# Mutations in a minibinder against an Asgard glutaredoxin domain

The target is a glutaredoxin domain-containing protein from the Asgard group, possibly represented here by a single domain.

Target sequence: MKFEDIKIPGEIVNIDGEKQTNDIFVLALSTCQWCNKGKKWLQENSYKYRYIDVDKVPFDDKREFKRAVSKFFNTMVRYPFLIVDGDKFYAGFNIDNWKEMFLE

The design begins as a helical minibinder of 91 residues.

Starting sequence: QNYDEDLSEEEQERLFYEFFRKLGFSEHVIDEAYEVLYDYFDPEDAINAFKYIIEREMRYLGYSKEERERIKREGGELFLAILEFVQRKYQ

This is the structural model for those sequences.
């Protein structure tokens, strides 16, 4: 099973940026302060990334998606949930840990 | 004396559901409120999300303002106790 086989339950928002080495996908909640800090940090550092605010979809769809992602990565999903290149993840927001996910 | 080991995560979950079931909350809404314990890294965000969800249901069920404030206080104490347990265990 590949990460891209998981159905995305709502609108993905694409944010352009000069730094495009990695596919950066952030699972978020629109009112989550740490999520908004992560989005702001990515934008201020010119990363191309995409995100979904999963609180904007019906709860059953959010729950099913969270379970599918949790099963795929064998971890508890908490927001923000950073997915890099469809095969690496970091649960939460920490600048050093996010930067390490993007290092070659 | 008091043994914290008497309350498992399963027992805390049961108490949480019993509290809101007694108030007439639908299972769907209780599920939504309980999920909040596991969604947020920031406990303040979790508490705010929880209060929003239960306020919506209490208004739907026709609770008075005074009752809603009491339920938020009592339910909030239960939610916070479980949240502290979850935050420690799943750090």
């Amino acid at each position: 099973m590949k990460f891209e086989d998981i159905k995305i339950p709502g609108e993905i928002v694409n944010i352009d940026g000069e730094k495009q080495t990695n596919d950066i996908f952030v699972l978020a909640l629109s009112t989550c302060q740490w999520c908004n800090k992560g989005k702001k940090w990515l934008q201020e550092n010119s990363y191309k990334y995409r995100y979904i605010d999963v609180d904007k979809v019906p709860f059953d769809d959010k729950r099913e998606f969270k379970r599918a992602v949790s099963k795929f990565f064998n971890t508890m999903v908490r927001y923000p949930f950073l997915i890099v290149d469809g095969d690496k993840f970091y649960a939460g927001f920490n600048i050093d840990n996010w930067k390490e996910m993007f290092l070659e | 004396q008091n043994y914290d080991e008497d309350l498992s995560e399963e027992e805390q979950e049961r108490l949480f559901y019993e509290f809101f079931r007694k108030l007439g909350f639908s299972e769907h809404v209780i599920d939504e409120a309980y999920e909040v314990l596991y969604d947020y890294f920031d406990p303040e965000d979790a508490i705010n999300a929880f209060k929003y969800i239960i306020e919506r249901e209490m208004r739907y069920l026709g609770y008075s303002k005074e009752e809603r404030e009491r339920i938020k206080r009592e339910g909030g104490e239960l939610f916070l106790a479980i949240l502290e347990f979850v935050q420690r265990k799943y750090q």

The target's site includes a helix bearing Phe59, Asp60, Lys62, Arg63 and Lys66, a loop from Met76 to Tyr79, the stretch from Leu29 to Trp34, and Ala91 and Gly92. All structures and binding effects described here are computational predictions, with no experimental measurement behind them.

Each round mutates the binder and compares it with the baseline, the best design so far.

## Round 1: glutamate 35 to phenylalanine, tyrosine 40 to lysine

The pair comes out far behind in the prediction, with no reliable binding pose. In the baseline, Glu35 on helix 2 lies against target Phe59 and forms a salt bridge with Lys66, while loop residue Tyr40 covers target Leu29 and Cys32. Phenylalanine cannot keep that bridge, and lysine brings charge to a nonpolar patch. Either could be responsible.

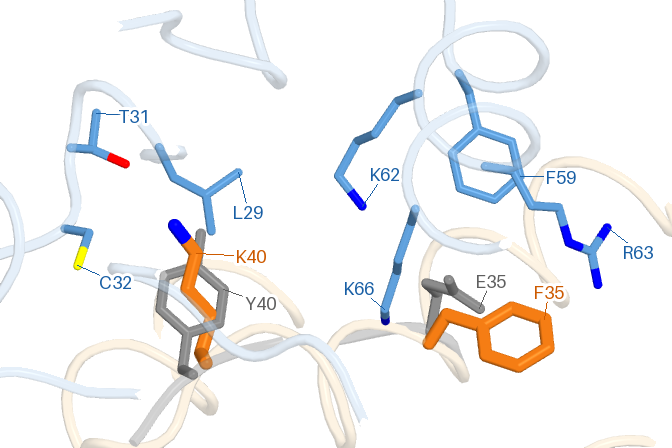
Positions 35 and 40 near target Leu29, Cys32, Phe59 and Lys66, overlaid on the earlier pose, with old side chains gray, new ones orange and target residues blue. In every panel, a dashed line is a polar contact in that particular model; the text follows the consensus of the predictions, so the two can differ.

## Round 2: lysine 22 to arginine, histidine 28 to lysine, phenylalanine 41 to arginine

This variant comes out behind, and the prediction cannot place it with confidence. Binder Lys22 has no steady target contact, His28 touches target Phe59, and Phe41 nestles among target Trp34, Arg78, Tyr79, Ala91 and Gly92. The mutations' separate effects cannot be resolved.

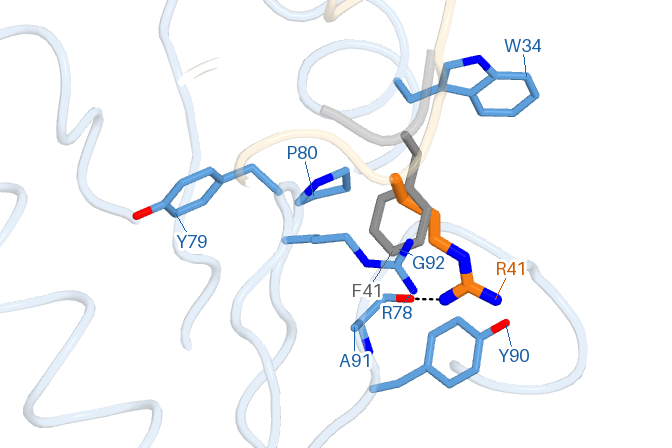
Phenylalanine 41 to arginine, with target Trp34, Arg78 and Tyr79.

## Round 3: phenylalanine 41 to leucine, aspartate 45 to asparagine

The prediction puts these mutations far behind and finds no dependable pose. Baseline Asp45, on helix 3, sits against target Cys32 and hydrogen-bonds to the side chain and backbone of Gln33. Neutral asparagine may accept such bonds less well, while leucine lacks the broad face of Phe41.

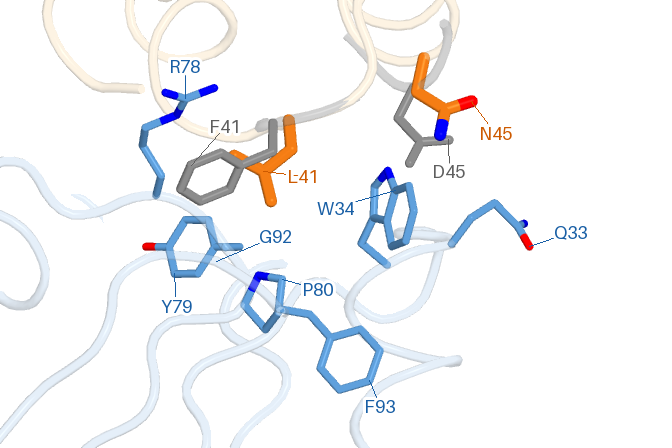
Phenylalanine 41 to leucine and aspartate 45 to asparagine, with target Gln33, Trp34 and Arg78.

## Round 4: aspartate 39 to glutamate

This single mutation comes out far behind in the prediction, leaving the pose uncertain. Binder Asp39 bridges target Lys62 and Lys66, rests against Tyr79 and shares a backbone hydrogen bond with it. Glutamate keeps the charge, so its extra length presumably fits poorly in this baseline.

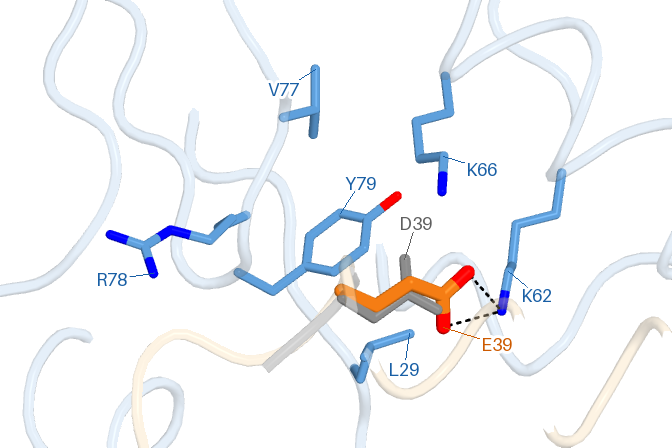
Aspartate 39 to glutamate, with target Lys62, Lys66 and Tyr79.

## Round 5: glutamate 32 to threonine, phenylalanine 41 to leucine, tyrosine 90 to phenylalanine

Together these come out behind in the prediction, without a settled pose. Binder Glu32 only grazes target Phe59. Tyr90, on helix 4, leans on target Met76 and bonds to Arg78 through its backbone, which phenylalanine could also do. Leu41 is again a suspect but is not isolated.

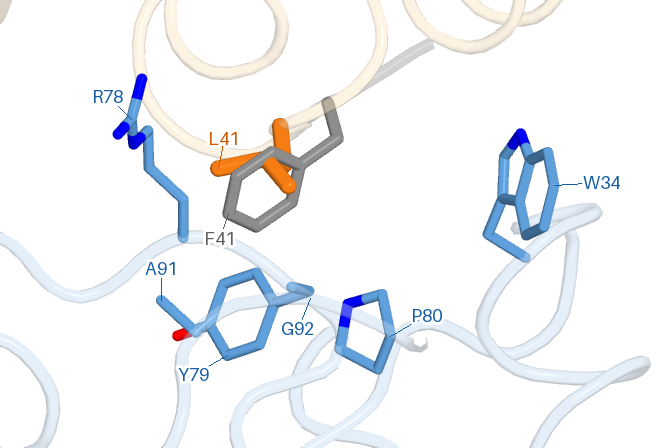
Phenylalanine 41 to leucine, with target Trp34, Arg78 and Tyr79.

## Round 6: aspartate 39 to glutamate, phenylalanine 41 to proline

The combination falls far behind in the prediction and has no trustworthy pose. Glu39 alone already does this to the same baseline, so any further cost of swapping the binder's Phe41 ring for a loop-stiffening proline is unknown.

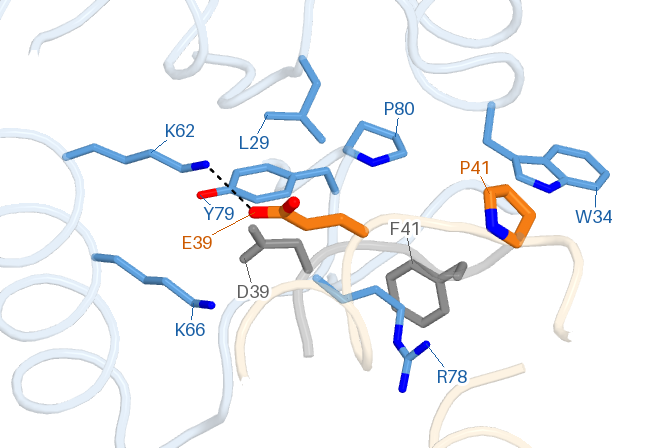
Aspartate 39 to glutamate and phenylalanine 41 to proline, with target Trp34, Lys62, Lys66 and Tyr79.

## Round 7: valine 36 to threonine, tyrosine 40 to histidine, glutamate 77 to lysine

The variant comes out ahead in the prediction, and all three mutations enter the baseline. Binder positions 36 and 77 have no steady target contact before or after. Where Tyr40 lay firmly against target Leu29 and Cys32, the smaller His40 only brushes them and Arg78. These contacts do not explain the gain.

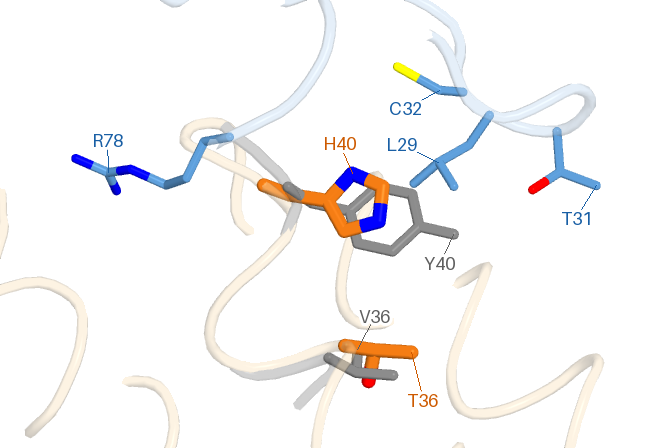
Tyrosine 40 to histidine and valine 36 to threonine, with target Leu29, Cys32 and Arg78.

## Round 8: glutamate 32 to lysine, glutamate 35 to aspartate, tyrosine 38 to leucine

These helix 2 mutations come out behind in the prediction. Binder positions 32 and 35 still touch target Phe59, position 38 still meets Met76, and Asp35 adds a salt bridge to Lys62 alongside the one to Lys66. The contacts show no obvious loss, although Lys32 reverses a charge near a largely basic helix and Leu38 gives up an aromatic ring.

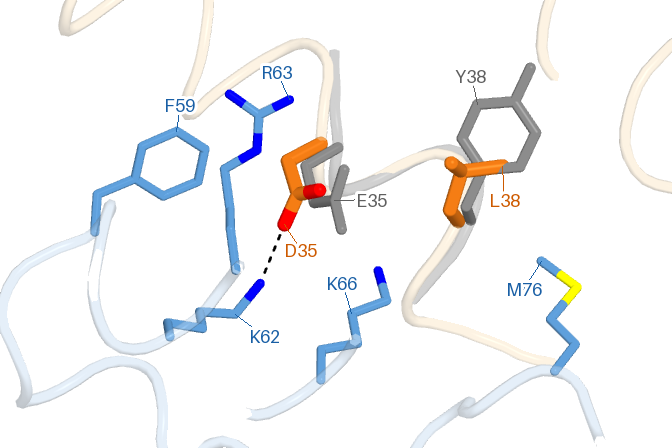
Glutamate 35 to aspartate and tyrosine 38 to leucine, with target Phe59, Lys62, Lys66 and Met76.

## Round 9: phenylalanine 41 to arginine

The mutation comes out level in the prediction and is not kept. Baseline Phe41 contacts target Arg78, Tyr79 and Gly92. Arginine stays against Arg78 and hydrogen-bonds to the backbone of Ala91, while binder His40 settles onto target Cys32. Lost ring contacts and two neighboring positive charges may offset these gains.

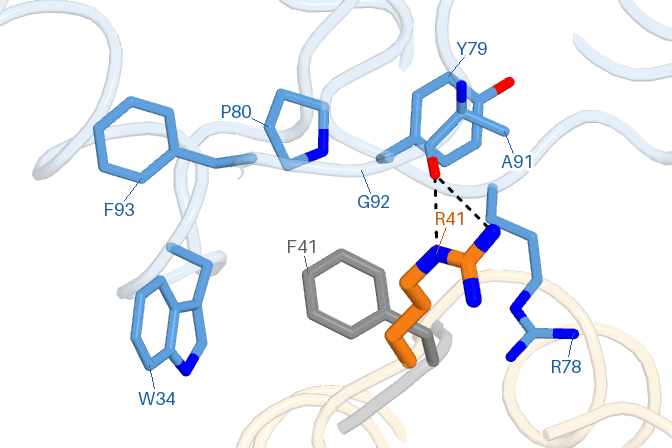
Phenylalanine 41 to arginine, with target Arg78, Tyr79, Ala91 and Gly92.

## Round 10: aspartate 31 to methionine, phenylalanine 41 to leucine, aspartate 45 to phenylalanine

The prediction places this set far behind, with no reliable pose. Baseline Asp31 rests on target Phe59, and Asp45 hydrogen-bonds to the backbone of target Gln33 and Trp34. A phenyl ring cannot accept those bonds, a plausible cost, though Met31 and Leu41 may contribute.

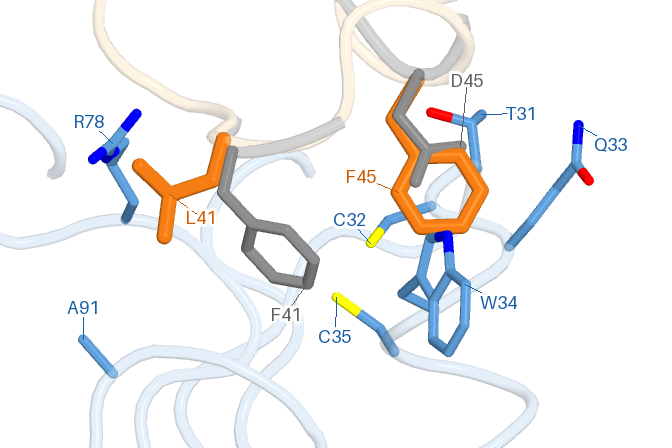
Phenylalanine 41 to leucine and aspartate 45 to phenylalanine, overlaid on the earlier pose near target Gln33, Trp34 and Arg78.

## Round 11: glutamate 13 to lysine, histidine 40 to proline, lysine 72 to isoleucine

Here the variant comes out far behind in the prediction, its pose unresolved. Binder Glu13 and Lys72 make no steady target contact, and His40 only skims target Leu29, Cys32 and Arg78. Proline may distort the loop between the binder's Asp39 and Phe41, but the other mutations could also affect the fold.

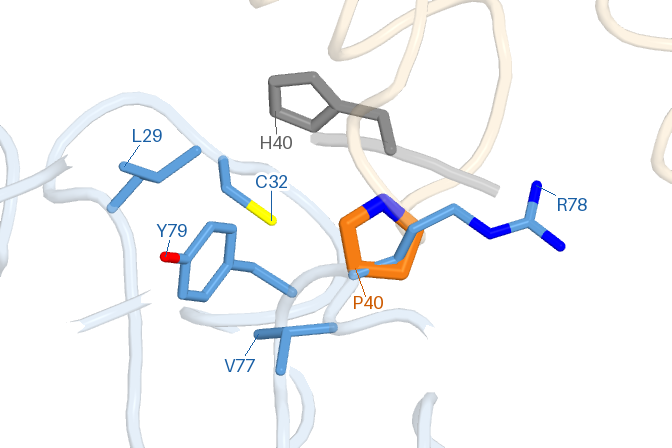
Histidine 40 to proline, overlaid on the earlier pose near target Leu29, Cys32 and Arg78.

## Round 12: histidine 28 to lysine, phenylalanine 41 to arginine

The pair comes out ahead in the prediction and joins the baseline. Binder Lys28 keeps histidine's contact with target Phe59 and adds a salt bridge to Asp60. Arg41 repeats its round 9 contacts, while binder Asp39 loses target Leu29 and Lys62. Since Arg41 alone is neutral, the new bridge is the likelier source of the gain. Round 2 includes the same pair, but with Arg22 and an earlier baseline, so context appears to matter.

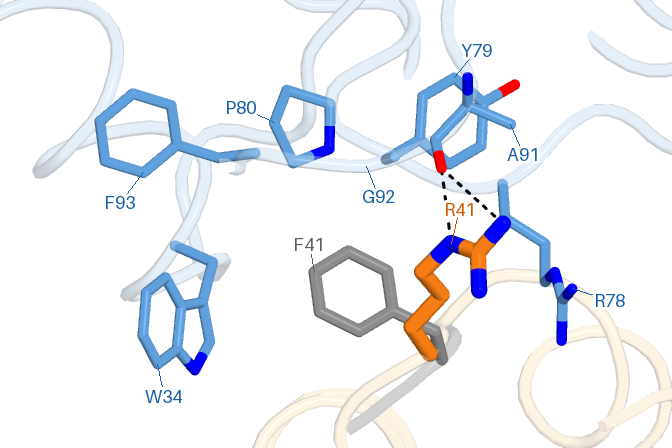
Phenylalanine 41 to arginine, with target Arg78, Tyr79 and Ala91.

## Round 13: lysine 28 to arginine, alanine 49 to leucine

In the prediction, this variant ends far behind and cannot be placed reliably. Arginine keeps the charge that pairs binder Lys28 with target Asp60, but changes its shape. Binder Ala49, on helix 3, sits just within reach of target Thr31, where leucine might be crowded. Neither is tested alone.

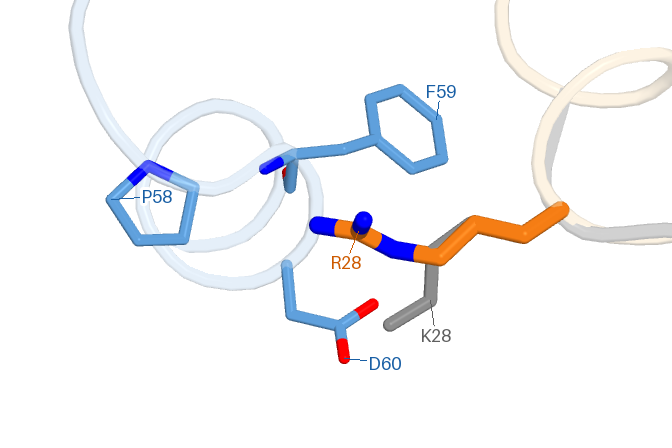
Lysine 28 to arginine, overlaid on the earlier pose near target Phe59 and Asp60.

## Round 14: tyrosine 38 to phenylalanine, aspartate 39 to glutamate, tyrosine 52 to arginine

The three come out level in the prediction, so the baseline stands. Binder position 38 still grazes target Met76 to Arg78, and position 52 still meets Thr31. Glu39 holds target Lys66 and Tyr79 and reaches Lys62, while binder Asp42 loses its hydrogen bond to target Trp34. The penalty for Glu39 in round 4 thus seems to depend on the surrounding sequence.

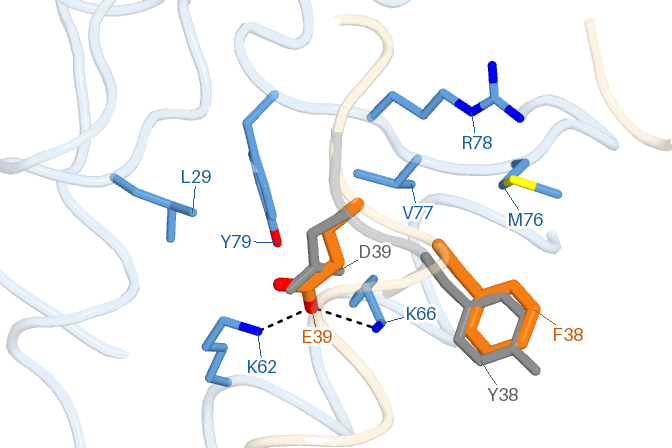
Aspartate 39 to glutamate and tyrosine 38 to phenylalanine, with target Lys62, Lys66, Met76 and Tyr79.

## Round 15: glutamate 35 to aspartate

This single mutation comes out far ahead in the prediction and is carried forward. Binder Glu35 touches target Phe59 and bridges Arg63 and Lys66. Asp35 keeps Phe59 and Lys66 but trades Arg63 for Lys62, and binder Asp39 regains target Leu29 and Lys62. The shorter acid probably lets helix 2 seat better against the two lysines. The setback in round 8 may therefore reflect its other mutations or its different baseline.

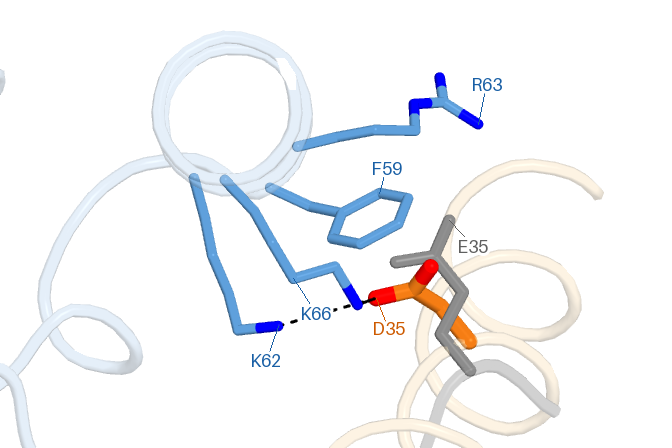
Glutamate 35 to aspartate, with target Phe59, Lys62, Arg63 and Lys66.

## Round 16: aspartate 42 to alanine, aspartate 45 to histidine, glutamine 91 to aspartate

The variant lands far behind in the prediction, with no dependable pose. Binder Asp42 rests on and hydrogen-bonds to target Trp34, Asp45 holds the backbone of target Gln33 and Trp34, and binder Gln91 only brushes target Arg78. Removing both carboxylates likely loosens this end of the interface, though no mutation is isolated.

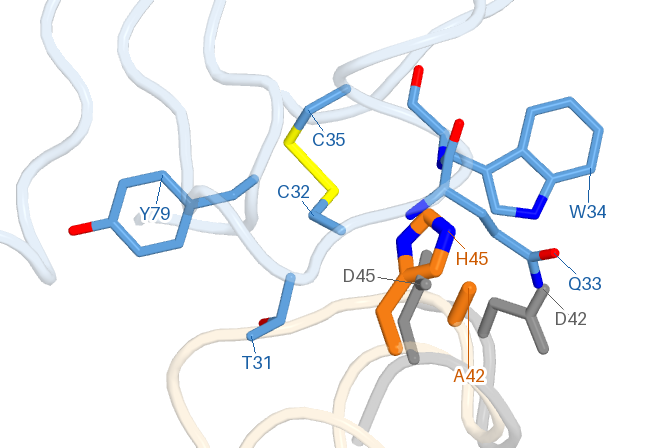
Aspartate 45 to histidine and aspartate 42 to alanine, overlaid on the earlier pose near target Cys32, Gln33 and Trp34.

## Round 17: aspartate 39 to glycine, arginine 41 to histidine

The pair comes out level in the prediction and is not kept. The binder adopts a different pose: position 39 leaves target Leu29, Lys62, Lys66 and Tyr79 for a backbone hydrogen bond with Gln33. Position 41 leaves target Arg78 and Ala91 to lie against Gln33, Trp34 and Lys37, its backbone also bonding to Gln33. The tie therefore does not show that Asp39 is dispensable in the original pose.

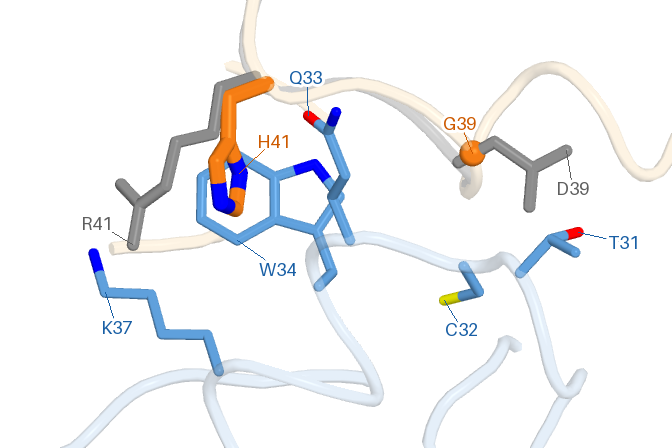
Aspartate 39 to glycine and arginine 41 to histidine near target Gln33, Trp34 and Lys37, with the old binder overlaid on the new pose.

## The final design and the target's preferences

The best design is that of round 15, which carries Lys28, Asp35, Thr36, His40, Arg41 and Lys77. It comes out far ahead of the start in the prediction, with a confidently modelled interface.

Final sequence: QNYDEDLSEEEQERLFYEFFRKLGFSEKVIDEAYDTLYDHRDPEDAINAFKYIIEREMRYLGYSKEERERIKREGGKLFLAILEFVQRKYQ

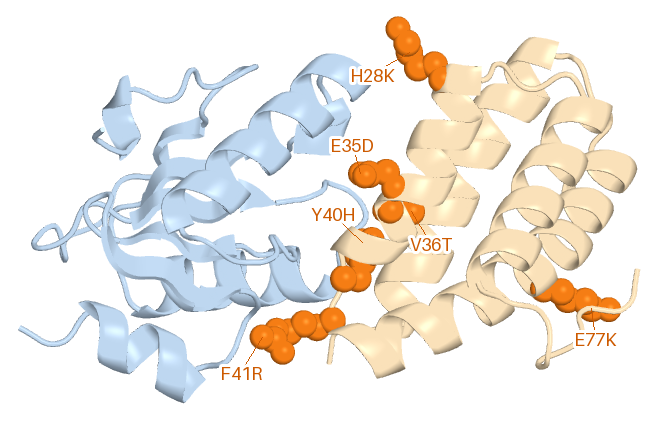
The final complex, with the target pale blue, the binder pale orange and side chains that differ from the start as orange spheres.

The predictions favor short acids at binder positions 35 and 39, facing target Lys62 and Lys66, with the backbone of 39 bonded to Tyr79. Lysine at 28 suits target Asp60, and binder positions 31, 32 and 35 cover Phe59. Aspartates at 42 and 45 hold the target's Gln33 and Trp34. Binder position 41 accepts phenylalanine or arginine against target Arg78, while the binder's Tyr38 and Tyr90 meet Met76 and its Tyr52 meets Thr31.

The predictions disfavor replacing binder Asp45, leucine at 41 and proline at 40 or 41, although each is seen only alongside other mutations. Even exchanges between aspartate and glutamate need care, since side-chain length can change predicted binding greatly.